The target is a TIGR03086 family protein from Streptomyces.

Target sequence: MRVAVSPLGASRAPDQGREARTIEEGAIIMTQDIQLLEKALTHTAQLLGNTTPGQYGLPTPCDDFDVRALANHMVAGNPYFATLAGGGAADFALFGQDNIGERQPGEVYAEGVKEALAAWQAEGALQRHMPLPGGGLGPRLADVYLLEAVLHGWDLATATGQDRAGDPDAVEAVFRRWYGNYPDAARPQTGLFGPAKAVAEDAPVLDRLAAYFGRTV

Starting sequence of the 67-residue minibinder: MKTRYEKAQEKKDIILEELDDDEDEDVIDDILEKIKKIDPNSYVEYKEKGLYSPEDIAYEIMDELLI

Computed backbone of the complex, before any changes:
């Protein structure tokens, strides 16, 4: 069963659509999606694990974030999406608190990955969707989470001088699912991304995706 | 100064509070006027996009915090 999540909490989200697929097809897709999430999240955890306090003040491709703020946002994403996977309300306060403290951010991120992957294996989690304005079903919540892991990994790698190619399987999946499928009219004008930017057609796949989401490559 | 995350939470709280008052036809106007006071740039965007349901506004707030 496909349902849109409600950022406001249970019972307020309209159930605008229902996928008629069999449970067997859903189970097959869940296995692939969990593997892709694990690959992306593990790769991004390694990038955070290689980040040092001396880098915290460096700018990132996200205009609002230095490296420390980006790392904190990334760390918060794991419990945020775990809650949404379970049908809970969006908890924006997670992003506004210090989730790292004096710890190494890759360690905190990796702990959150274990909890998030468990949440995403729960019944119904992979069938949850973002809502669309005016009704209907937006992207799957799992696809948003996968994009967050892959693209913020690229942002961090760019800021810290690490390899920014990403996990090949996760990057291919995110590129196929998102590139060209998010029109400018749907983009928030206040947020972490802007209008698509130009990049060479033969650039690395994740660089092309990052430019599509408003980064300067 | 309030961060984007504090503003997002305040906007969500505004929506929930106005829905609990359960007055229906004009609830979206009341929400938008309160949002205008704390986040006027988002108010302009929501009006330009024609976001006239509480759920549509809440979705936009989620999307502003991601990616």

All structures and binding changes described here are computed predictions, not experimental observations.

Does the L66T variant show enhanced predicted affinity over the starting design?

No, it is greatly diminished. In the binder's fourth helix, L66 rests against F81 and E148, both on target helices. With threonine there, the binder cannot be placed reliably on the target. Threonine is shorter, more polar and less suited to a helix, so it probably cannot fill the space that leucine occupies. The starting sequence remains the working design.

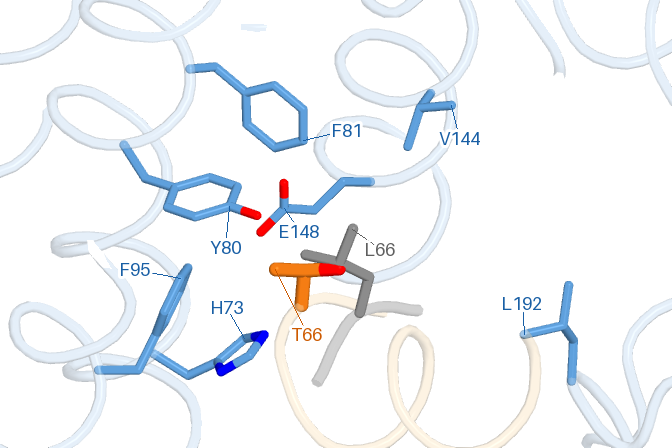
L66T, with the old side chain in gray, the new one in orange and target residues, including F81, F95 and E148, in blue. Here and below, any dashes link polar atoms that lie close in one sampled model; the text counts only contacts that most of the models share.

Might the E55Q variant be expected to bind the target more poorly?

Yes, poorer binding is expected. E55, in the binder's fourth helix, forms a hydrogen bond with target S6 and lies against target L8. Glutamine keeps the shape but removes the charge, and the modelled complex becomes uncertain. The carboxylate may be the better hydrogen-bond acceptor here, though there are no dependable new contacts to confirm it. E55 stays.

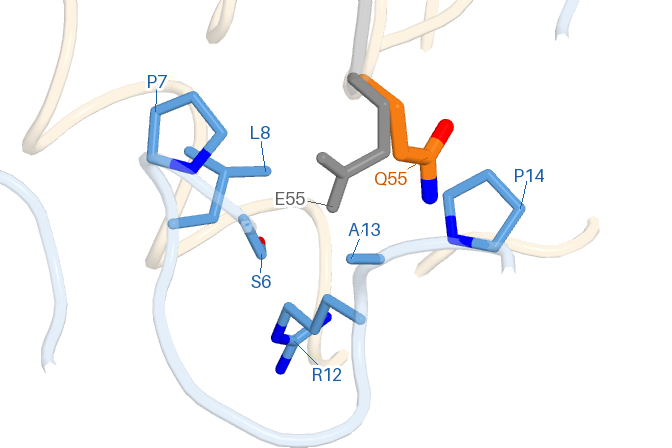
E55Q laid onto the earlier design's pose, near target S6, P7, L8 and R12.

Would dropping Q9W from the panel mean missing a better binder?

No, predicted binding declines sharply. Q9, in the binder's first helix, only grazes target F92 and A93. Tryptophan could in principle add an aromatic contact, but the variant has no well-defined binding arrangement. Its ring may be too bulky for this spot, and the substitution is discarded.

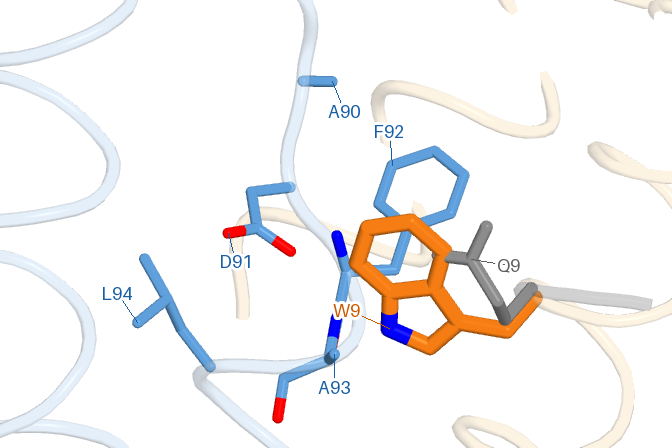
Q9W laid onto the earlier design's pose, beside target A90, F92 and A93.

How would you describe the impact of K49Y on predicted binding?

Strongly negative, most likely. K49 reaches from the binder's third helix to form a hydrogen bond with the backbone of target R187. With tyrosine, no trustworthy complex emerges. A flexible chain ending in an amine suits an exposed backbone carbonyl, and a rigid ring probably cannot reproduce that geometry. The working design keeps K49.

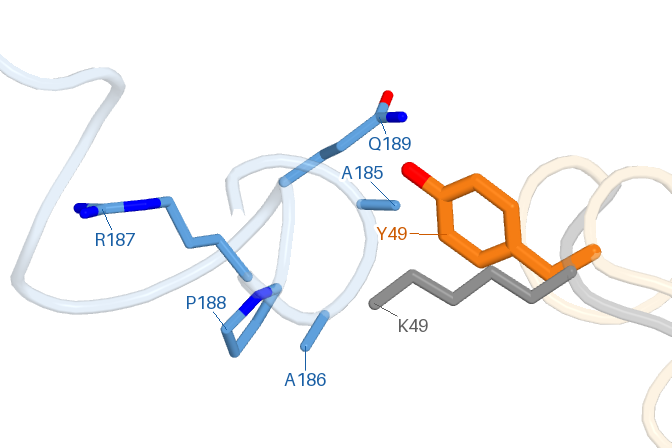
K49Y laid onto the earlier design's pose, alongside target A185 through Q189.

Is the A8W variant a poorer binder of the target than the working design?

Yes, it is predicted to be poorer. A8, in the binder's first helix, sits directly against target F92, and with tryptophan in its place the binder's position is uncertain. The small methyl group probably lets the helix approach F92 closely, leaving little room for a large ring. Alanine is retained.

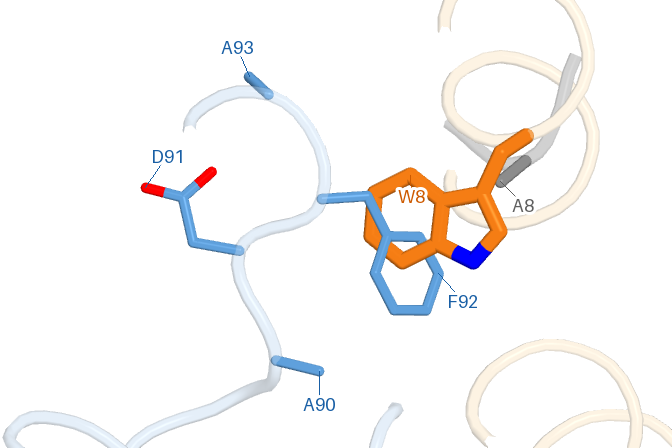
A8W laid onto the earlier design's pose, next to target A90, D91, F92 and A93.

Does A58T make the binder bind the target better?

No, computed binding stays about the same. A58, in the binder's fourth helix, touches target P7 and L8, whereas threonine only brushes target F92. Binder K12, I15 and L16 also lose contact with target L8. That these losses cost so little suggests that the hold on L8, near the target's N terminus, is dispensable. A58T is not carried forward.

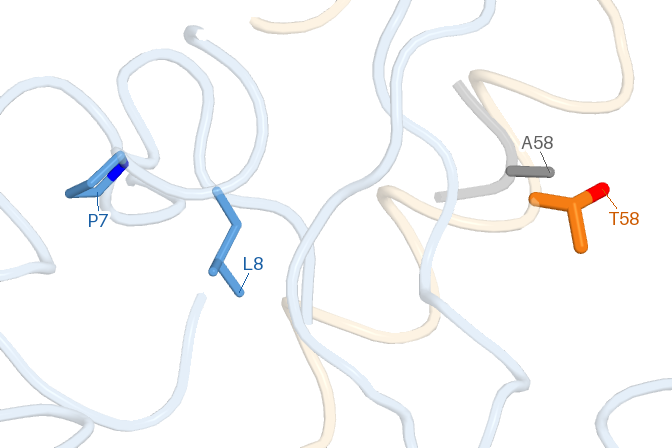
A58T with target P7 and L8.

Does the K12M variant show enhanced predicted affinity over the working design?

Yes, it is greatly enhanced. K12, in the binder's first helix, forms hydrogen bonds with the backbone of target P7 and A90 and lies against target L8 and F92. Methionine instead contacts target F92 and L132, and the binder shifts. Binder Q9 gains hydrogen bonds to the backbone of target A90 and F92, and binder L16 meets target L132. In exchange, binder R4 leaves target L192, and binder Y5 loses its contact with target F65 and its hydrogen bond to target H73.

Removing a charge from these largely nonpolar surroundings plausibly lets the first helix settle into a better position. K12M joins the working design.

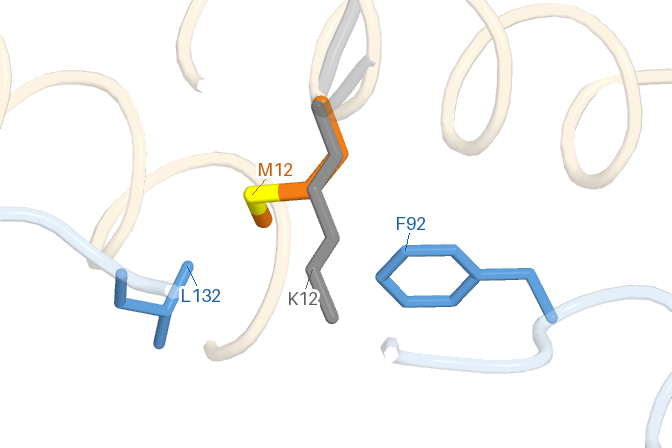
K12M with target F92 and L132, the old binder laid onto the new pose.

Might the E45L variant be expected to bind the target more poorly?

Yes, much poorer binding is expected. E45, in the binder's third helix, lies along target Q189 and forms a hydrogen bond with its backbone. Leucine cannot make that bond and scarcely reaches Q189. Binder E64 also loses its hold on target T190, and the return of binder R4 and Y5 to target L192 and H73 does not compensate. This target loop appears to need a polar partner, so E45 stays.

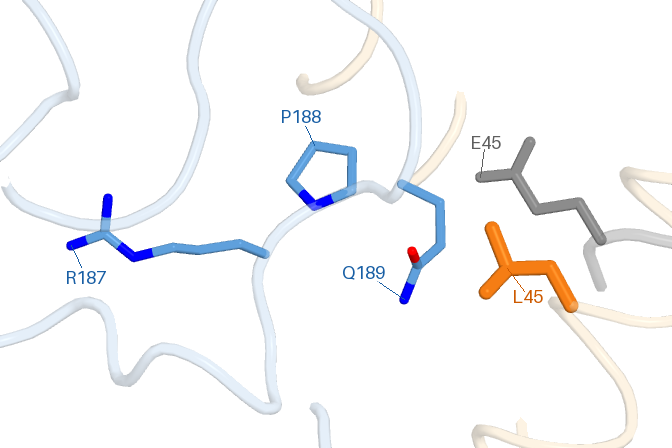
E45L beside target R187, P188 and Q189.

Would dropping D63S from the panel mean missing a better binder?

No, modelled binding falls steeply. D63, in the binder's fourth helix, makes a salt bridge with target R140 and a hydrogen bond with target Y182. Serine makes neither, touching target P188 and F193 instead. The binder shifts, separating its L16 from target L132 and its E64 from target T190. A small, neutral hydroxyl seems unable to replace a carboxylate that serves two partners, and D63 is kept.

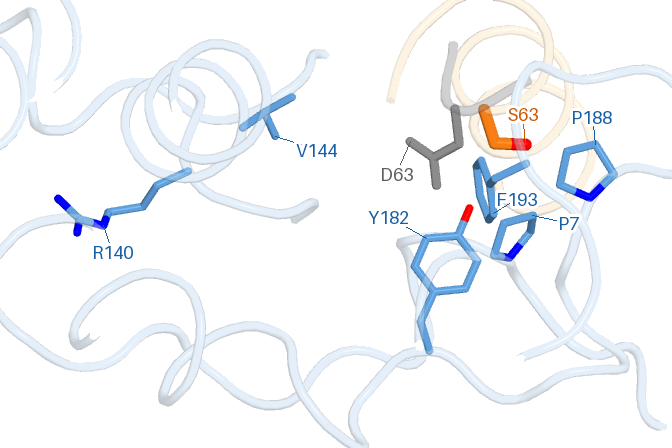
D63S among target R140, Y182, P188 and F193.

How would you describe the impact of K49L on predicted binding?

Strongly negative, most likely. In the working design, binder K49 donates hydrogen bonds to the backbone of target A186 and R187. Leucine makes only glancing contact with target A185 and A186. Elsewhere, binder Y59 trades target R140 for L132, G138 and P139, while binder L16 loses target L132 and binder E64 its bond to target T190. Together with K49Y, this suggests that the position needs lysine's long, flexible donor, which is retained.

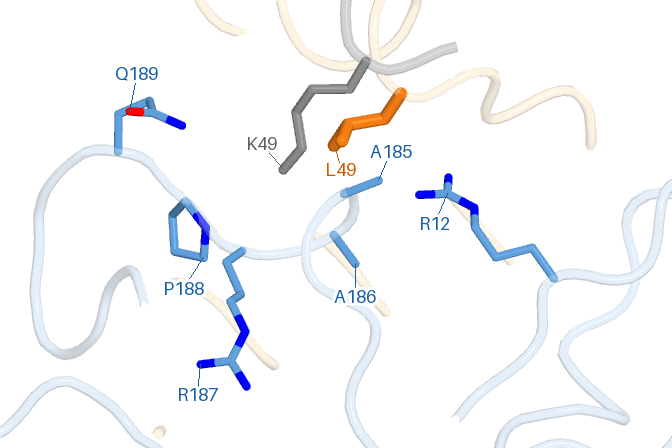
K49L near target A185, A186 and R187.

Is the M12A variant a poorer binder of the target than the working design?

No, it is predicted to be roughly equivalent. Binder M12 contacts target F92 and L132, while alanine keeps only F92, and binder E64 no longer leans on target T190. Since so small a residue does about as well, the gain from K12M probably owes more to losing lysine than to methionine's extra surface. The working design keeps M12.

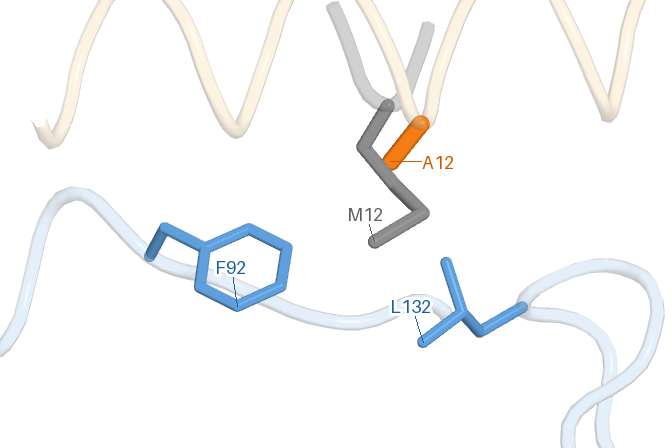
M12A with target F92 and L132.

Does D63F make the binder bind the target better?

No, it is predicted to bind far worse. Phenylalanine nestles among target W178, Y182 and F193, but gives up the salt bridge to target R140 and the hydrogen bond to Y182. The binder moves, and although its I67 gains contact with target E148, its L16 leaves target L132, its Y59 leaves R140 and its E64 loses the bond to target T190. Aromatic contact apparently cannot repay the lost polar interactions, so the variant is set aside.

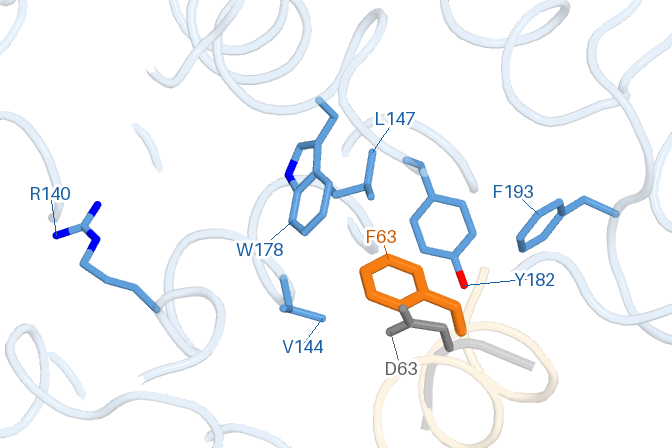
D63F among target R140, W178, Y182 and F193.

Does the I67E variant show enhanced predicted affinity over the working design?

No, it is greatly diminished. I67, the binder's last residue, tucks its side chain against target L147, F193 and F213, while its backbone forms hydrogen bonds with target E148 and R215. The glutamate variant yields no reliable placement. A negative charge is probably costly in this hydrophobic pocket, especially with E148 nearby. I67 stays.

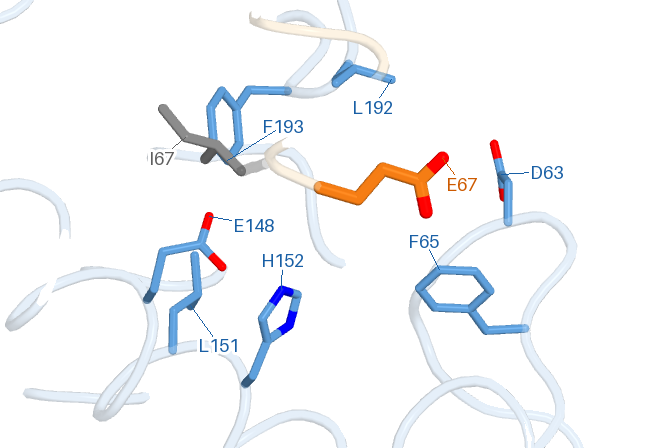
I67E with target E148, L151, H152, L192 and F193.

Might the E64R variant be expected to bind the target more poorly?

No, predicted binding is similar. E64, in the binder's fourth helix, touches target P188 and T190 and forms a hydrogen bond with T190. Arginine keeps the P188 contact and bonds to the T190 backbone, though binder E60 loses touch with P188. Tolerance of a charge reversal suggests that the sign of the charge matters little here. E64R is not adopted.

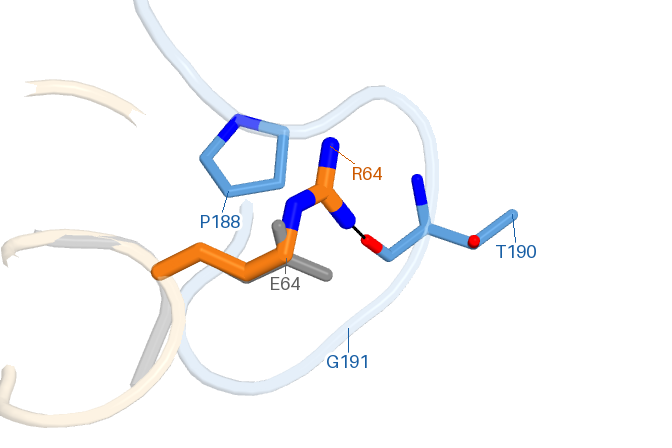
E64R beside target P188, T190 and G191.

Would dropping Y59E from the panel mean missing a better binder?

Yes, it is predicted to bind better. Y59, in the binder's fourth helix, rests against target L137 and R140. Glutamate stays against R140 and adds a salt bridge, so this arginine now pairs with both E59 and D63 of the binder. Binder E55 picks up the contact with target L137, and binder L19 reaches target L132. The added charge pairing is the likely source of the gain, and Y59E joins K12M in the working design.

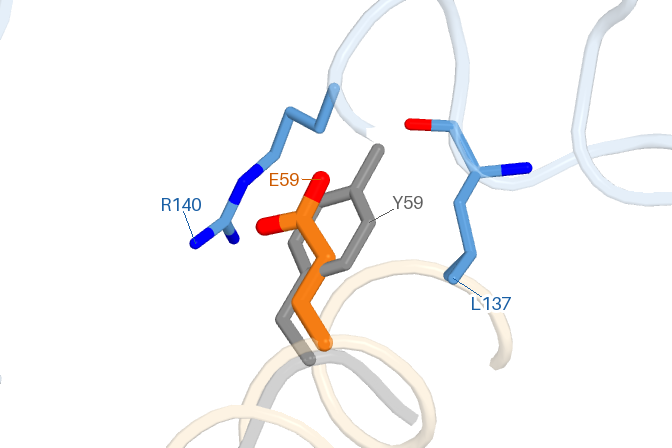
Y59E with target L137 and R140.

How would you describe the impact of D63L on predicted binding?

Strongly negative, most likely. Leucine resembles aspartate in shape, but loses the bonds to target R140 and Y182 and only skims a group of target residues including V144, W178 and F193. The binder shifts, its Y5 bonding to target H73 and its I15 and L16 meeting target P133. Meanwhile binder Q9 and E45 lose their bonds to the backbone of target A90 and Q189, and binder L19 leaves target L132. Small polar, aromatic and aliphatic replacements all fare badly, which points to the carboxylate itself as the requirement. D63 stays.

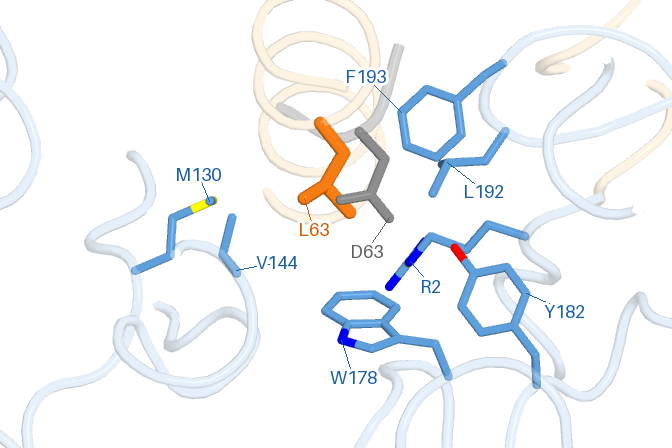
D63L among target M130, V144, W178, Y182, L192 and F193.

The best design overall is K12M+Y59E, predicted to bind far better than the start, with a confidently modelled interface.

Final sequence: MKTRYEKAQEKMDIILEELDDDEDEDVIDDILEKIKKIDPNSYVEYKEKGLYSPEDIAEEIMDELLI

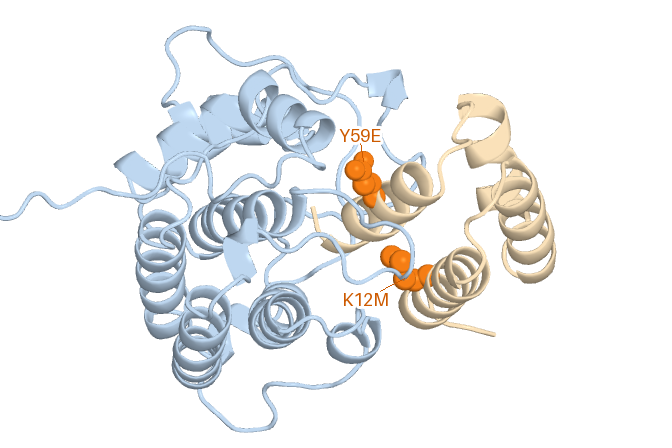
The final complex, with the target in pale blue, the binder in pale orange and the side chains changed by K12M+Y59E as orange spheres.

The predictions favor a binder that combines two hydrophobic anchors with precisely placed polar groups. One anchor surrounds target F92 with binder Y5, A8, Q9, M12, I61, M62 and L65. Here the preference is for a small residue at position 8, a glutamine that can bond to the target backbone at 9, and a nonpolar residue such as methionine or alanine at 12. The other anchor is the binder's C terminus, where sizeable aliphatic side chains suit position 66, against target F95 and E148, and position 67, against target L147, F193 and F213.

Among polar contacts, the predictions favor carboxylates at binder positions 59 and 63 facing target R140, with D63 also bonding to target Y182. They also favor binder E45 and K49 for holding the target backbone from A186 to Q189. Binder position 64 accepts either glutamate or arginine, and position 58 tolerates threonine, at least in the starting design. The changes they disfavor in the binder are tryptophan at 8 or 9, lysine at 12, threonine at 66, a negative charge at 67 and, in the starting design, glutamine at 55. They likewise warn against giving up the polar bonds of E45, K49 or D63 for nonpolar contact.